# A nanobody at the strands and loops of a DUF2147 protein

An aspartate sits on a strand of the target, a DUF2147 domain-containing protein from Paracoccaceae, its charged side chain close to valines, leucines and tyrosines. The binder that faces this site is a nanobody of 114 residues. All structures and binding outcomes here are computed from models of the complex, not measured.

Target sequence: MVFRPYLFAAVLISASVAALSAQADPIQGTWQVEPDHKGQVGQVVIRRCGESFCGRVVKVHDSTGKSVVTRSMGRDLFWGLKAKGNGRYEGGRVWVPLYDREYDAKAQLRGDRLRVLGCIGPLCDGQTWFRSR

Starting nanobody: QVQLVESGGGLVQAGGSLRLSCAASGSIFGIARMGWYRQAPGKQRELVAAITDGGSTNYADSVKGRFTLSRDNAKNTVYLQMNSLKPEDTAVYYCNVQGWGQYWGQGTQVTVSS

Numbering is sequential along each chain, with no antibody scheme. The aspartate is the target's Asp125. Every substitution is in the binder, and each variant is built on and compared with the running best, initially the starting nanobody.

## The aromatic side chains of CDR3 and CDR1

Suppose Trp100Phe were present in CDR3. Would the nanobody be predicted to bind more poorly? Yes, and it has no reliable pose. The original tryptophan lies against the target's Val94, Val96, Val116 and Leu117 and reaches Gly118 and Asp125 through Gln127. A smaller ring may cover this broad, partly hydrophobic surface less well.

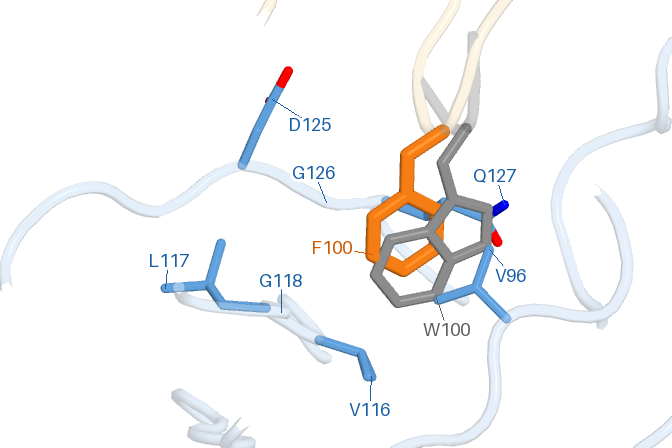
Trp100Phe near the target's Val96, Val116, Leu117 and Asp125, with the old side chain gray, the new one orange and target residues blue. Throughout, dashed lines are the polar contacts of just the one model drawn; only those that persist from model to model count as bonds in the text.

Does Phe29Ser, in CDR1, reduce the predicted hold on the target? Yes, greatly, and the model cannot place the binder with confidence. Phe29 rests against the target's Tyr99, Tyr103, Gly118 and Asp125. A short, polar serine probably cannot replace a ring among those tyrosines.

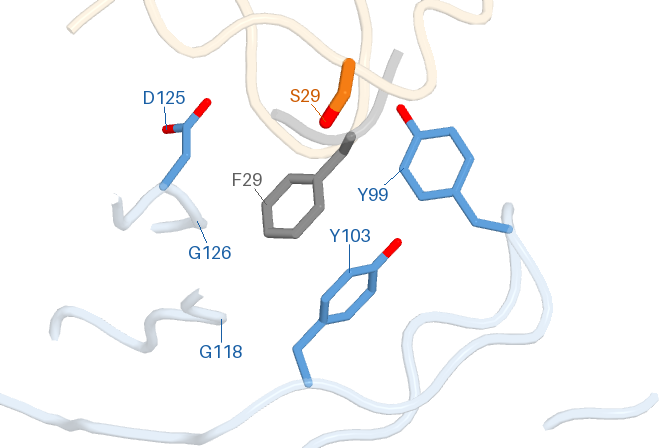
Phe29Ser, laid onto the earlier design's pose, near the target's Tyr99, Tyr103, Gly118 and Asp125.

How does Gly99Ser, in CDR3, affect predicted binding? Positively, and this variant becomes the running best. Glycine and serine both only graze the target's Leu98 and Tyr99, so the contacts do not explain the gain. Serine may restrain the loop beside the binder's Trp100.

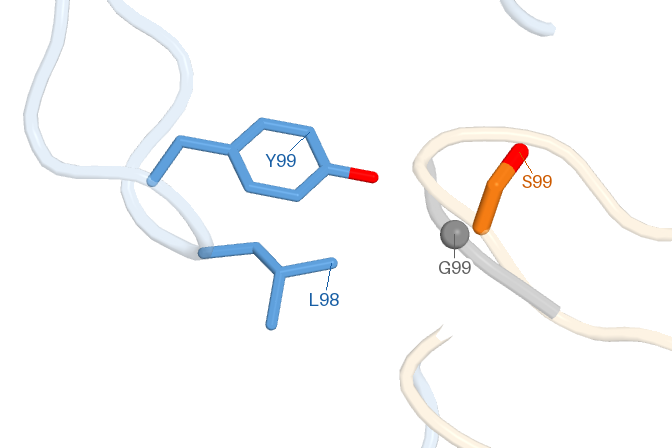
Gly99Ser beside the target's Leu98 and Tyr99.

## Around the target's Tyr99 and His37

Suppose CDR1 carried Gly30Phe. Would we expect a poorer binder? Yes, a far poorer one, with no dependable pose. Gly30 makes a backbone hydrogen bond to the target's Tyr99, and so close an approach may leave little room for a rigid ring.

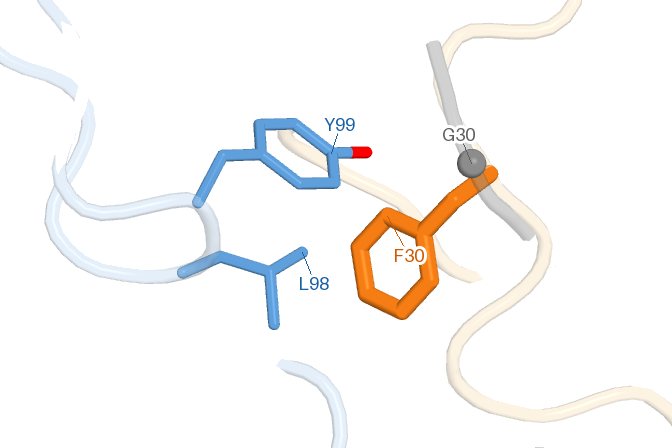
Gly30Phe, laid onto the earlier design's pose, beside the target's Leu98 and Tyr99.

Do Phe29Trp and Ser99Leu together loosen the modelled hold? Yes, severely, and no convincing pose emerges. Both add bulk, one against the target's Tyr99 and Tyr103, the other where serine only brushes its Leu98 and Tyr99. Crowding is plausible, but neither substitution can be singled out.

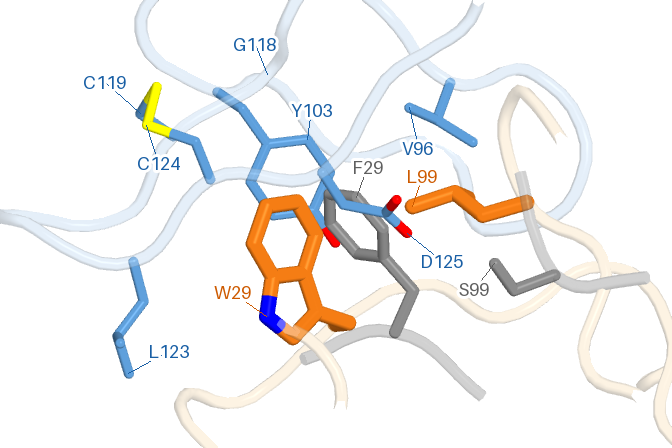
Phe29Trp and Ser99Leu near the target's Val96, Tyr103, Gly118 and Asp125.

What is the computed impact of Gly30Arg with Arg33Val, both in CDR1? Negative. Arg30 keeps the backbone hydrogen bond to the target's Tyr99 and also leans against that residue, while Val33 touches the target's His37 as arginine did. These contacts leave the decline unexplained.

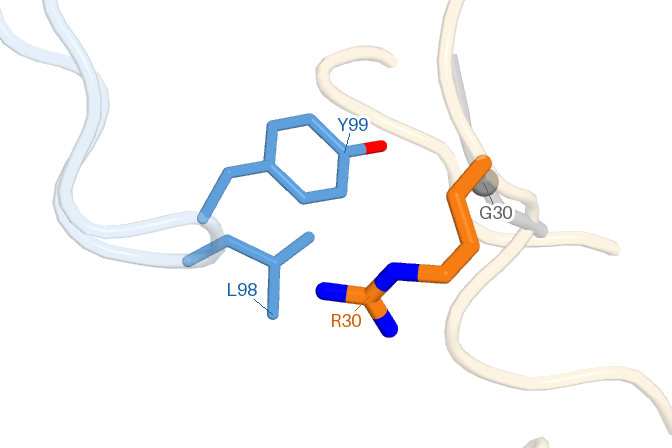
Gly30Arg beside the target's Leu98 and Tyr99.

Suppose CDR3 had both Ser99Asn and Tyr103Ser. Would predicted binding be poorer? Yes, much poorer. Asn99 gains a hydrogen bond to the target's Asp125, but Ser103 loses the one tyrosine made there and has no lasting contact. The binder's Trp100 also loses its backbone bond to the target's Tyr99. Serine is probably too short to stand in for tyrosine, though either substitution could contribute.

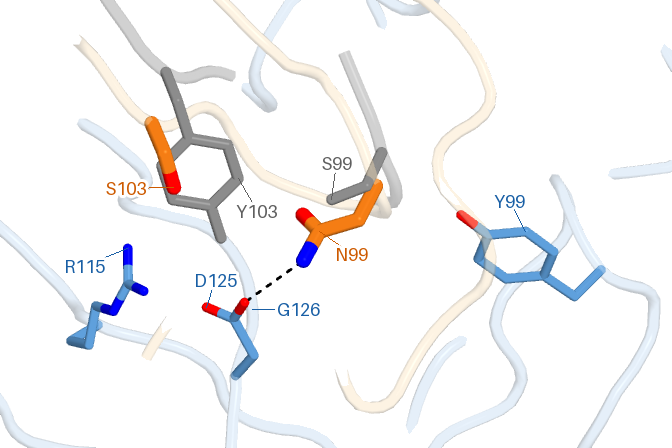
Ser99Asn and Tyr103Ser near the target's Tyr99, Arg115, Asp125 and Gly126.

Does Arg33Gln alone weaken the predicted hold? Yes, it does. Glutamine still touches the target's His37, and new hydrogen bonds run from the binder's Ser99 to the target's Tyr99 and from the binder's Gln102 to the backbone of the target's Pro35. The contacts offer no reason for the loss, and they show that added hydrogen bonds need not improve a design.

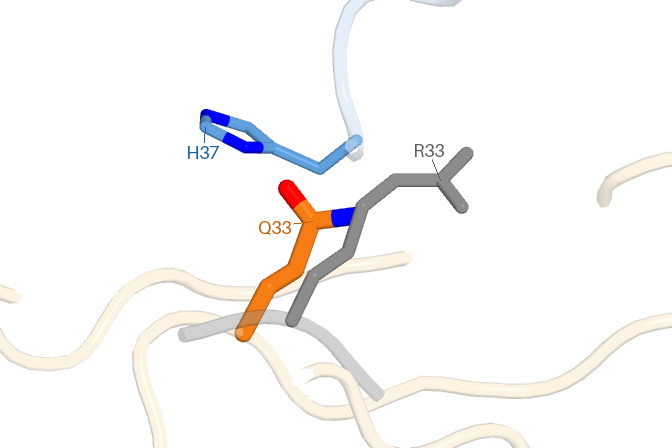
Arg33Gln beside the target's His37.

## The loops along the Asp125 strand

How would Ile28Pro and Gly30Ser, both in CDR1, be expected to affect binding? Favorably, and both pass into the running best. Pro28 keeps isoleucine's contacts with the target's Leu123, Cys124 and Asp125 and adds Ile120, while Ser30 preserves the backbone bond to the target's Tyr99. The binder's Val2 and Ser27 now meet Asp125, the serine with a hydrogen bond, although its Arg33 leaves the target's His37. Proline may stiffen the loop against this hydrophobic patch, but the credit belongs to the pair.

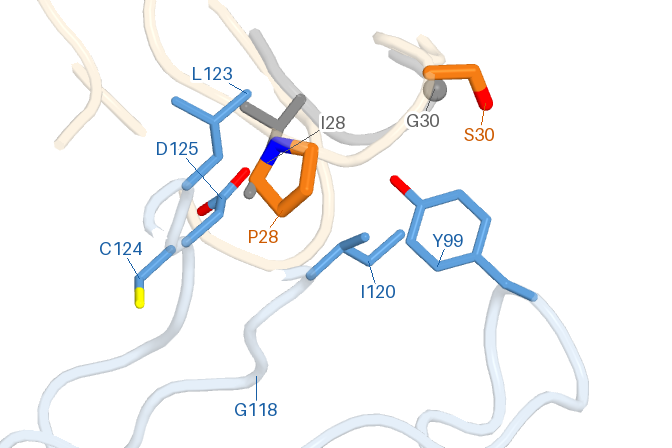
Ile28Pro and Gly30Ser near the target's Tyr99, Ile120, Leu123, Cys124 and Asp125.

Suppose Gly26Met in CDR1 came with Gly101Leu in CDR3. Would the modelled binder be poorer? Yes, far poorer, and its placement becomes uncertain. Gly26 only skims the target's Leu123 and Cys124, whereas Gly101 hydrogen-bonds through its backbone to Asp125. A side chain at 101 could disturb that close fit, though methionine's part is unknown.

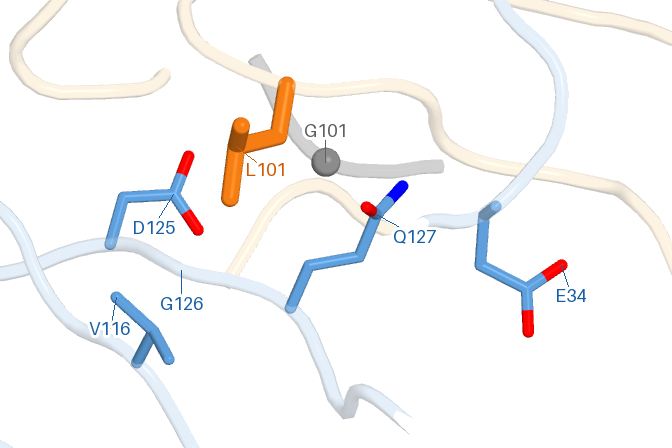
Gly101Leu near the target's Glu34, Val116 and Asp125 through Gln127.

Do Ser27Arg and Trp100His reduce the computed hold? Yes, sharply, and the nanobody adopts a different pose. Arg27 has no steady contact where serine bonded to the target's Asp125. His100 lies against the target's Asp112 and Phe130, away from the valines that tryptophan covered. A smaller, more polar ring may anchor poorly there, but the two effects cannot be separated.

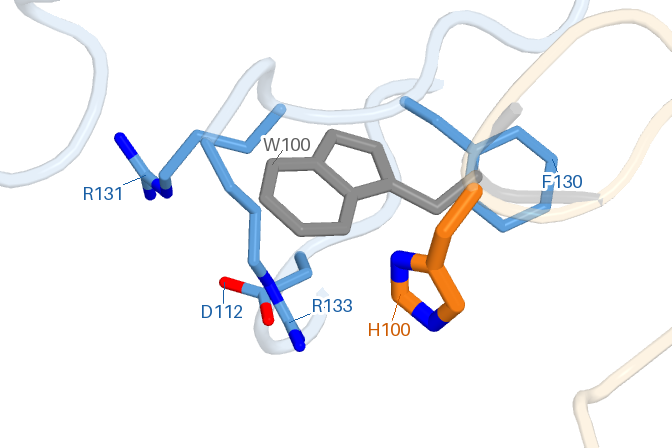
Trp100His, with the old binder laid onto the new pose, near the target's Asp112, Phe130, Arg131 and Arg133.

What is the predicted effect of Phe29Arg with Gly101Asn? Strongly negative, with no trustworthy pose. One substitution puts a flexible, charged chain where a ring met the target's Tyr99 and Tyr103. The other adds a side chain where the backbone met the target's Asp125. Either could upset the fit.

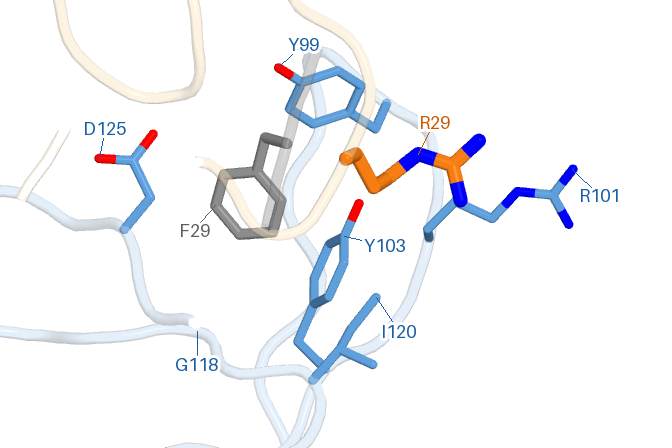
Phe29Arg near the target's Tyr99, Arg101, Tyr103, Ile120 and Asp125.

Suppose CDR1 carried Ser27Leu and Phe29Leu. Would poorer binding be expected? Yes, much poorer, and the model settles on no firm pose. Leucine cannot repeat the hydrogen bond from Ser27's hydroxyl region to the target's Asp125 with its own side chain, and at 29 it offers the target's tyrosines no flat ring. Being hydrophobic may not suffice at 29, though the pairing leaves this open.

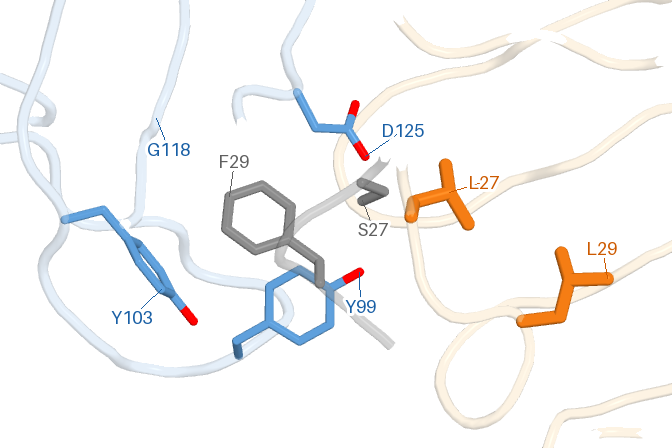
Phe29Leu and Ser27Leu, laid onto the earlier design's pose, near the target's Tyr99, Tyr103, Gly118 and Asp125.

Does Gly101Asn by itself lessen the predicted hold? Yes, greatly. Asparagine bonds to the backbone of the target's Gly126, replacing glycine's bond to Asp125. The binder's Tyr103 loses its own bond to Gly126, and its Val2 and Ser27 no longer pack against Asp125. This suggests that a side chain here disturbs its neighbors, which could also account for both earlier pairs that replaced Gly101.

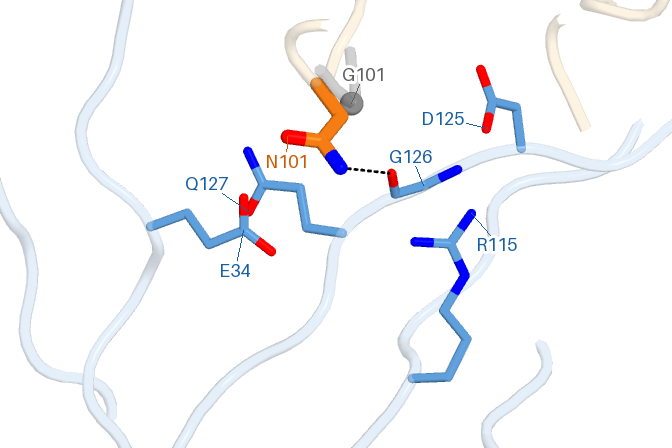
Gly101Asn near the target's Glu34, Arg115, Asp125 and Gly126.

How does modelled binding respond to Pro28Ile with Trp100Phe? Very unfavorably, without a reliable pose. Position 28 returns to the isoleucine that had not reached the target's Ile120, while the ring over the target's valines shrinks. Trp100Phe has already hurt alone, so the reversion need not be the cause.

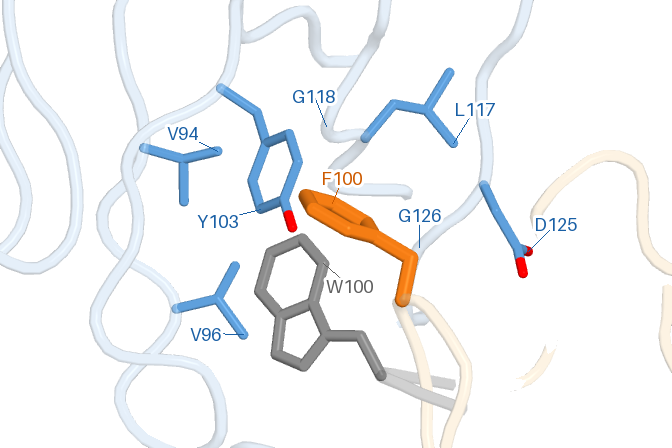
Trp100Phe near the target's Val94, Val96, Tyr103, Leu117 and Asp125.

## The hydrophobic surface and its rim

Suppose Ala32Pro were present in CDR1. Would the nanobody be predicted to bind more poorly? No, it is predicted to bind better, and it becomes the running best. Ala32 has no steady contact at this stage, whereas proline rests against the target's Leu98. Its nonpolar ring suits leucine and may also steady the loop.

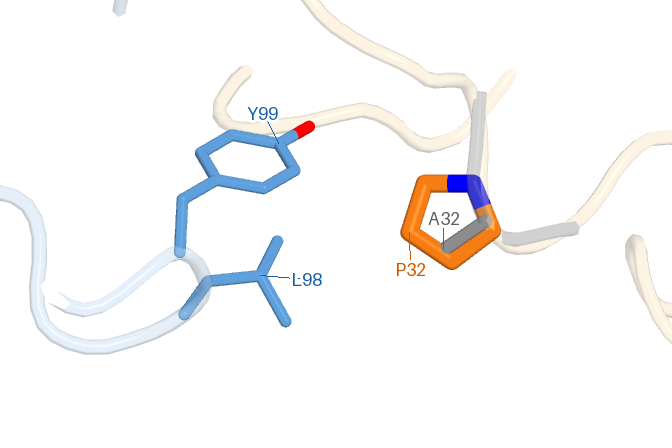
Ala32Pro beside the target's Leu98 and Tyr99.

Does Trp100Phe reduce the expected hold in this background? Yes, by a wide margin. Phenylalanine keeps tryptophan's contacts and also touches the target's Gly118 and Asp125, while the binder's Phe29 and Pro32 gain the target's Ile120 and Tyr99, respectively. However, the binder's Val2 and Ser27 stop packing against Asp125, and its Gly101 loses the backbone bond there. Tryptophan's size may help position the surrounding loops.

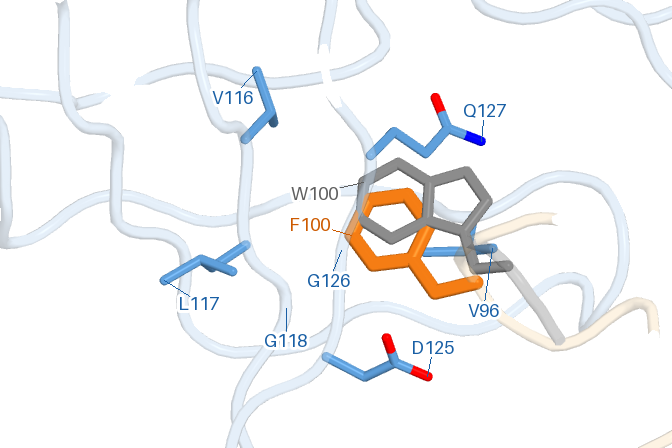
Trp100Phe near the target's Val96, Val116, Leu117, Gly118 and Asp125.

What is the predicted impact of Gly26Asn in CDR1 with Gln102Ser in CDR3? Positive, and both join the running best. Asn26 packs against the target's Leu123, which glycine only skimmed, while Ser102, like glutamine, just brushes the target's Glu34. The binder's Gln1 gains a hydrogen bond to the target's Arg115, and its Phe29 reaches Ile120. Trp100 trades its backbone bond to the target's Tyr99 for one to Asp125, which the binder's Ser27 leaves. The interface seems to resettle, and neither substitution can claim the gain alone.

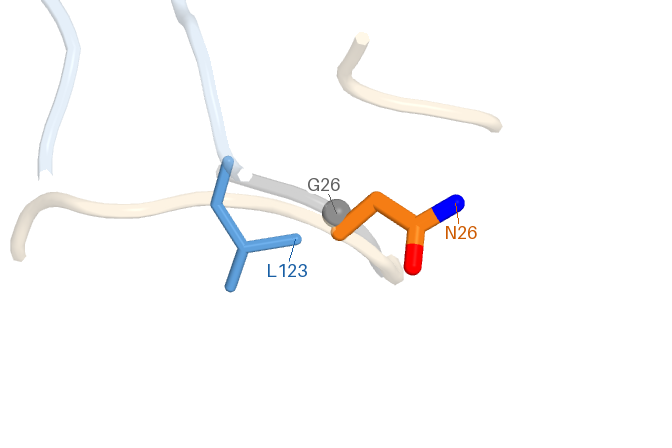
Gly26Asn beside the target's Leu123.

## What the target asks of a binder

The overall best design carries Gly26Asn, Ile28Pro, Gly30Ser, Ala32Pro, Gly99Ser and Gln102Ser. It has a confidently modelled interface and is predicted to bind far better than the starting nanobody.

Final nanobody: QVQLVESGGGLVQAGGSLRLSCAASNSPFSIPRMGWYRQAPGKQRELVAAITDGGSTNYADSVKGRFTLSRDNAKNTVYLQMNSLKPEDTAVYYCNVQSWGSYWGQGTQVTVSS

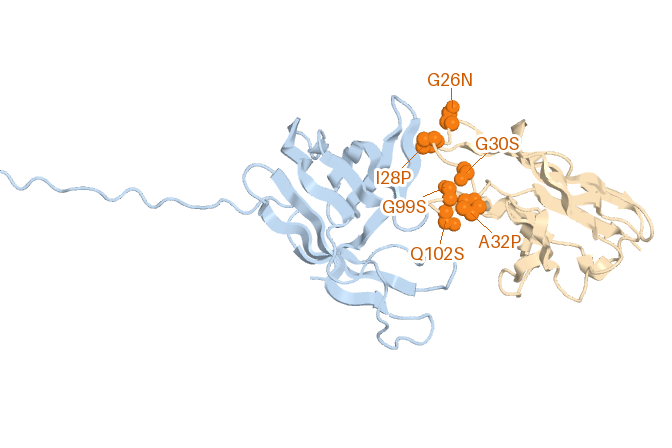
The whole final complex, with the target pale blue, the binder pale orange and side chains that differ from the start as orange spheres.

The predictions favor two aromatic anchors in the binder: Trp100 across the target's Val94, Val96, Val116 and Leu117, and Phe29 against its Tyr99 and Tyr103. They also favor surrounding the target's Asp125 with hydrogen bonds, here from the binder's Ser99 and Tyr103 and the backbones of its Trp100 and Gly101. Position 101 appears to need glycine, and the binder's Tyr103 has the length to bond to the target's Arg115 and Gly126 as well.

Around this core, the models prefer compact binder residues: serine at 99, proline at 32 against the target's Leu98 and, with evidence only from pairs, proline at 28, serine at 30 and 102, and asparagine at 26. They argue against a smaller ring at 100, replacing Phe29 or Arg33, a bulky residue at 30 and a side chain at 101. A new contact is no guarantee of better predicted binding, especially when it comes at the expense of the fit around the target's Asp125.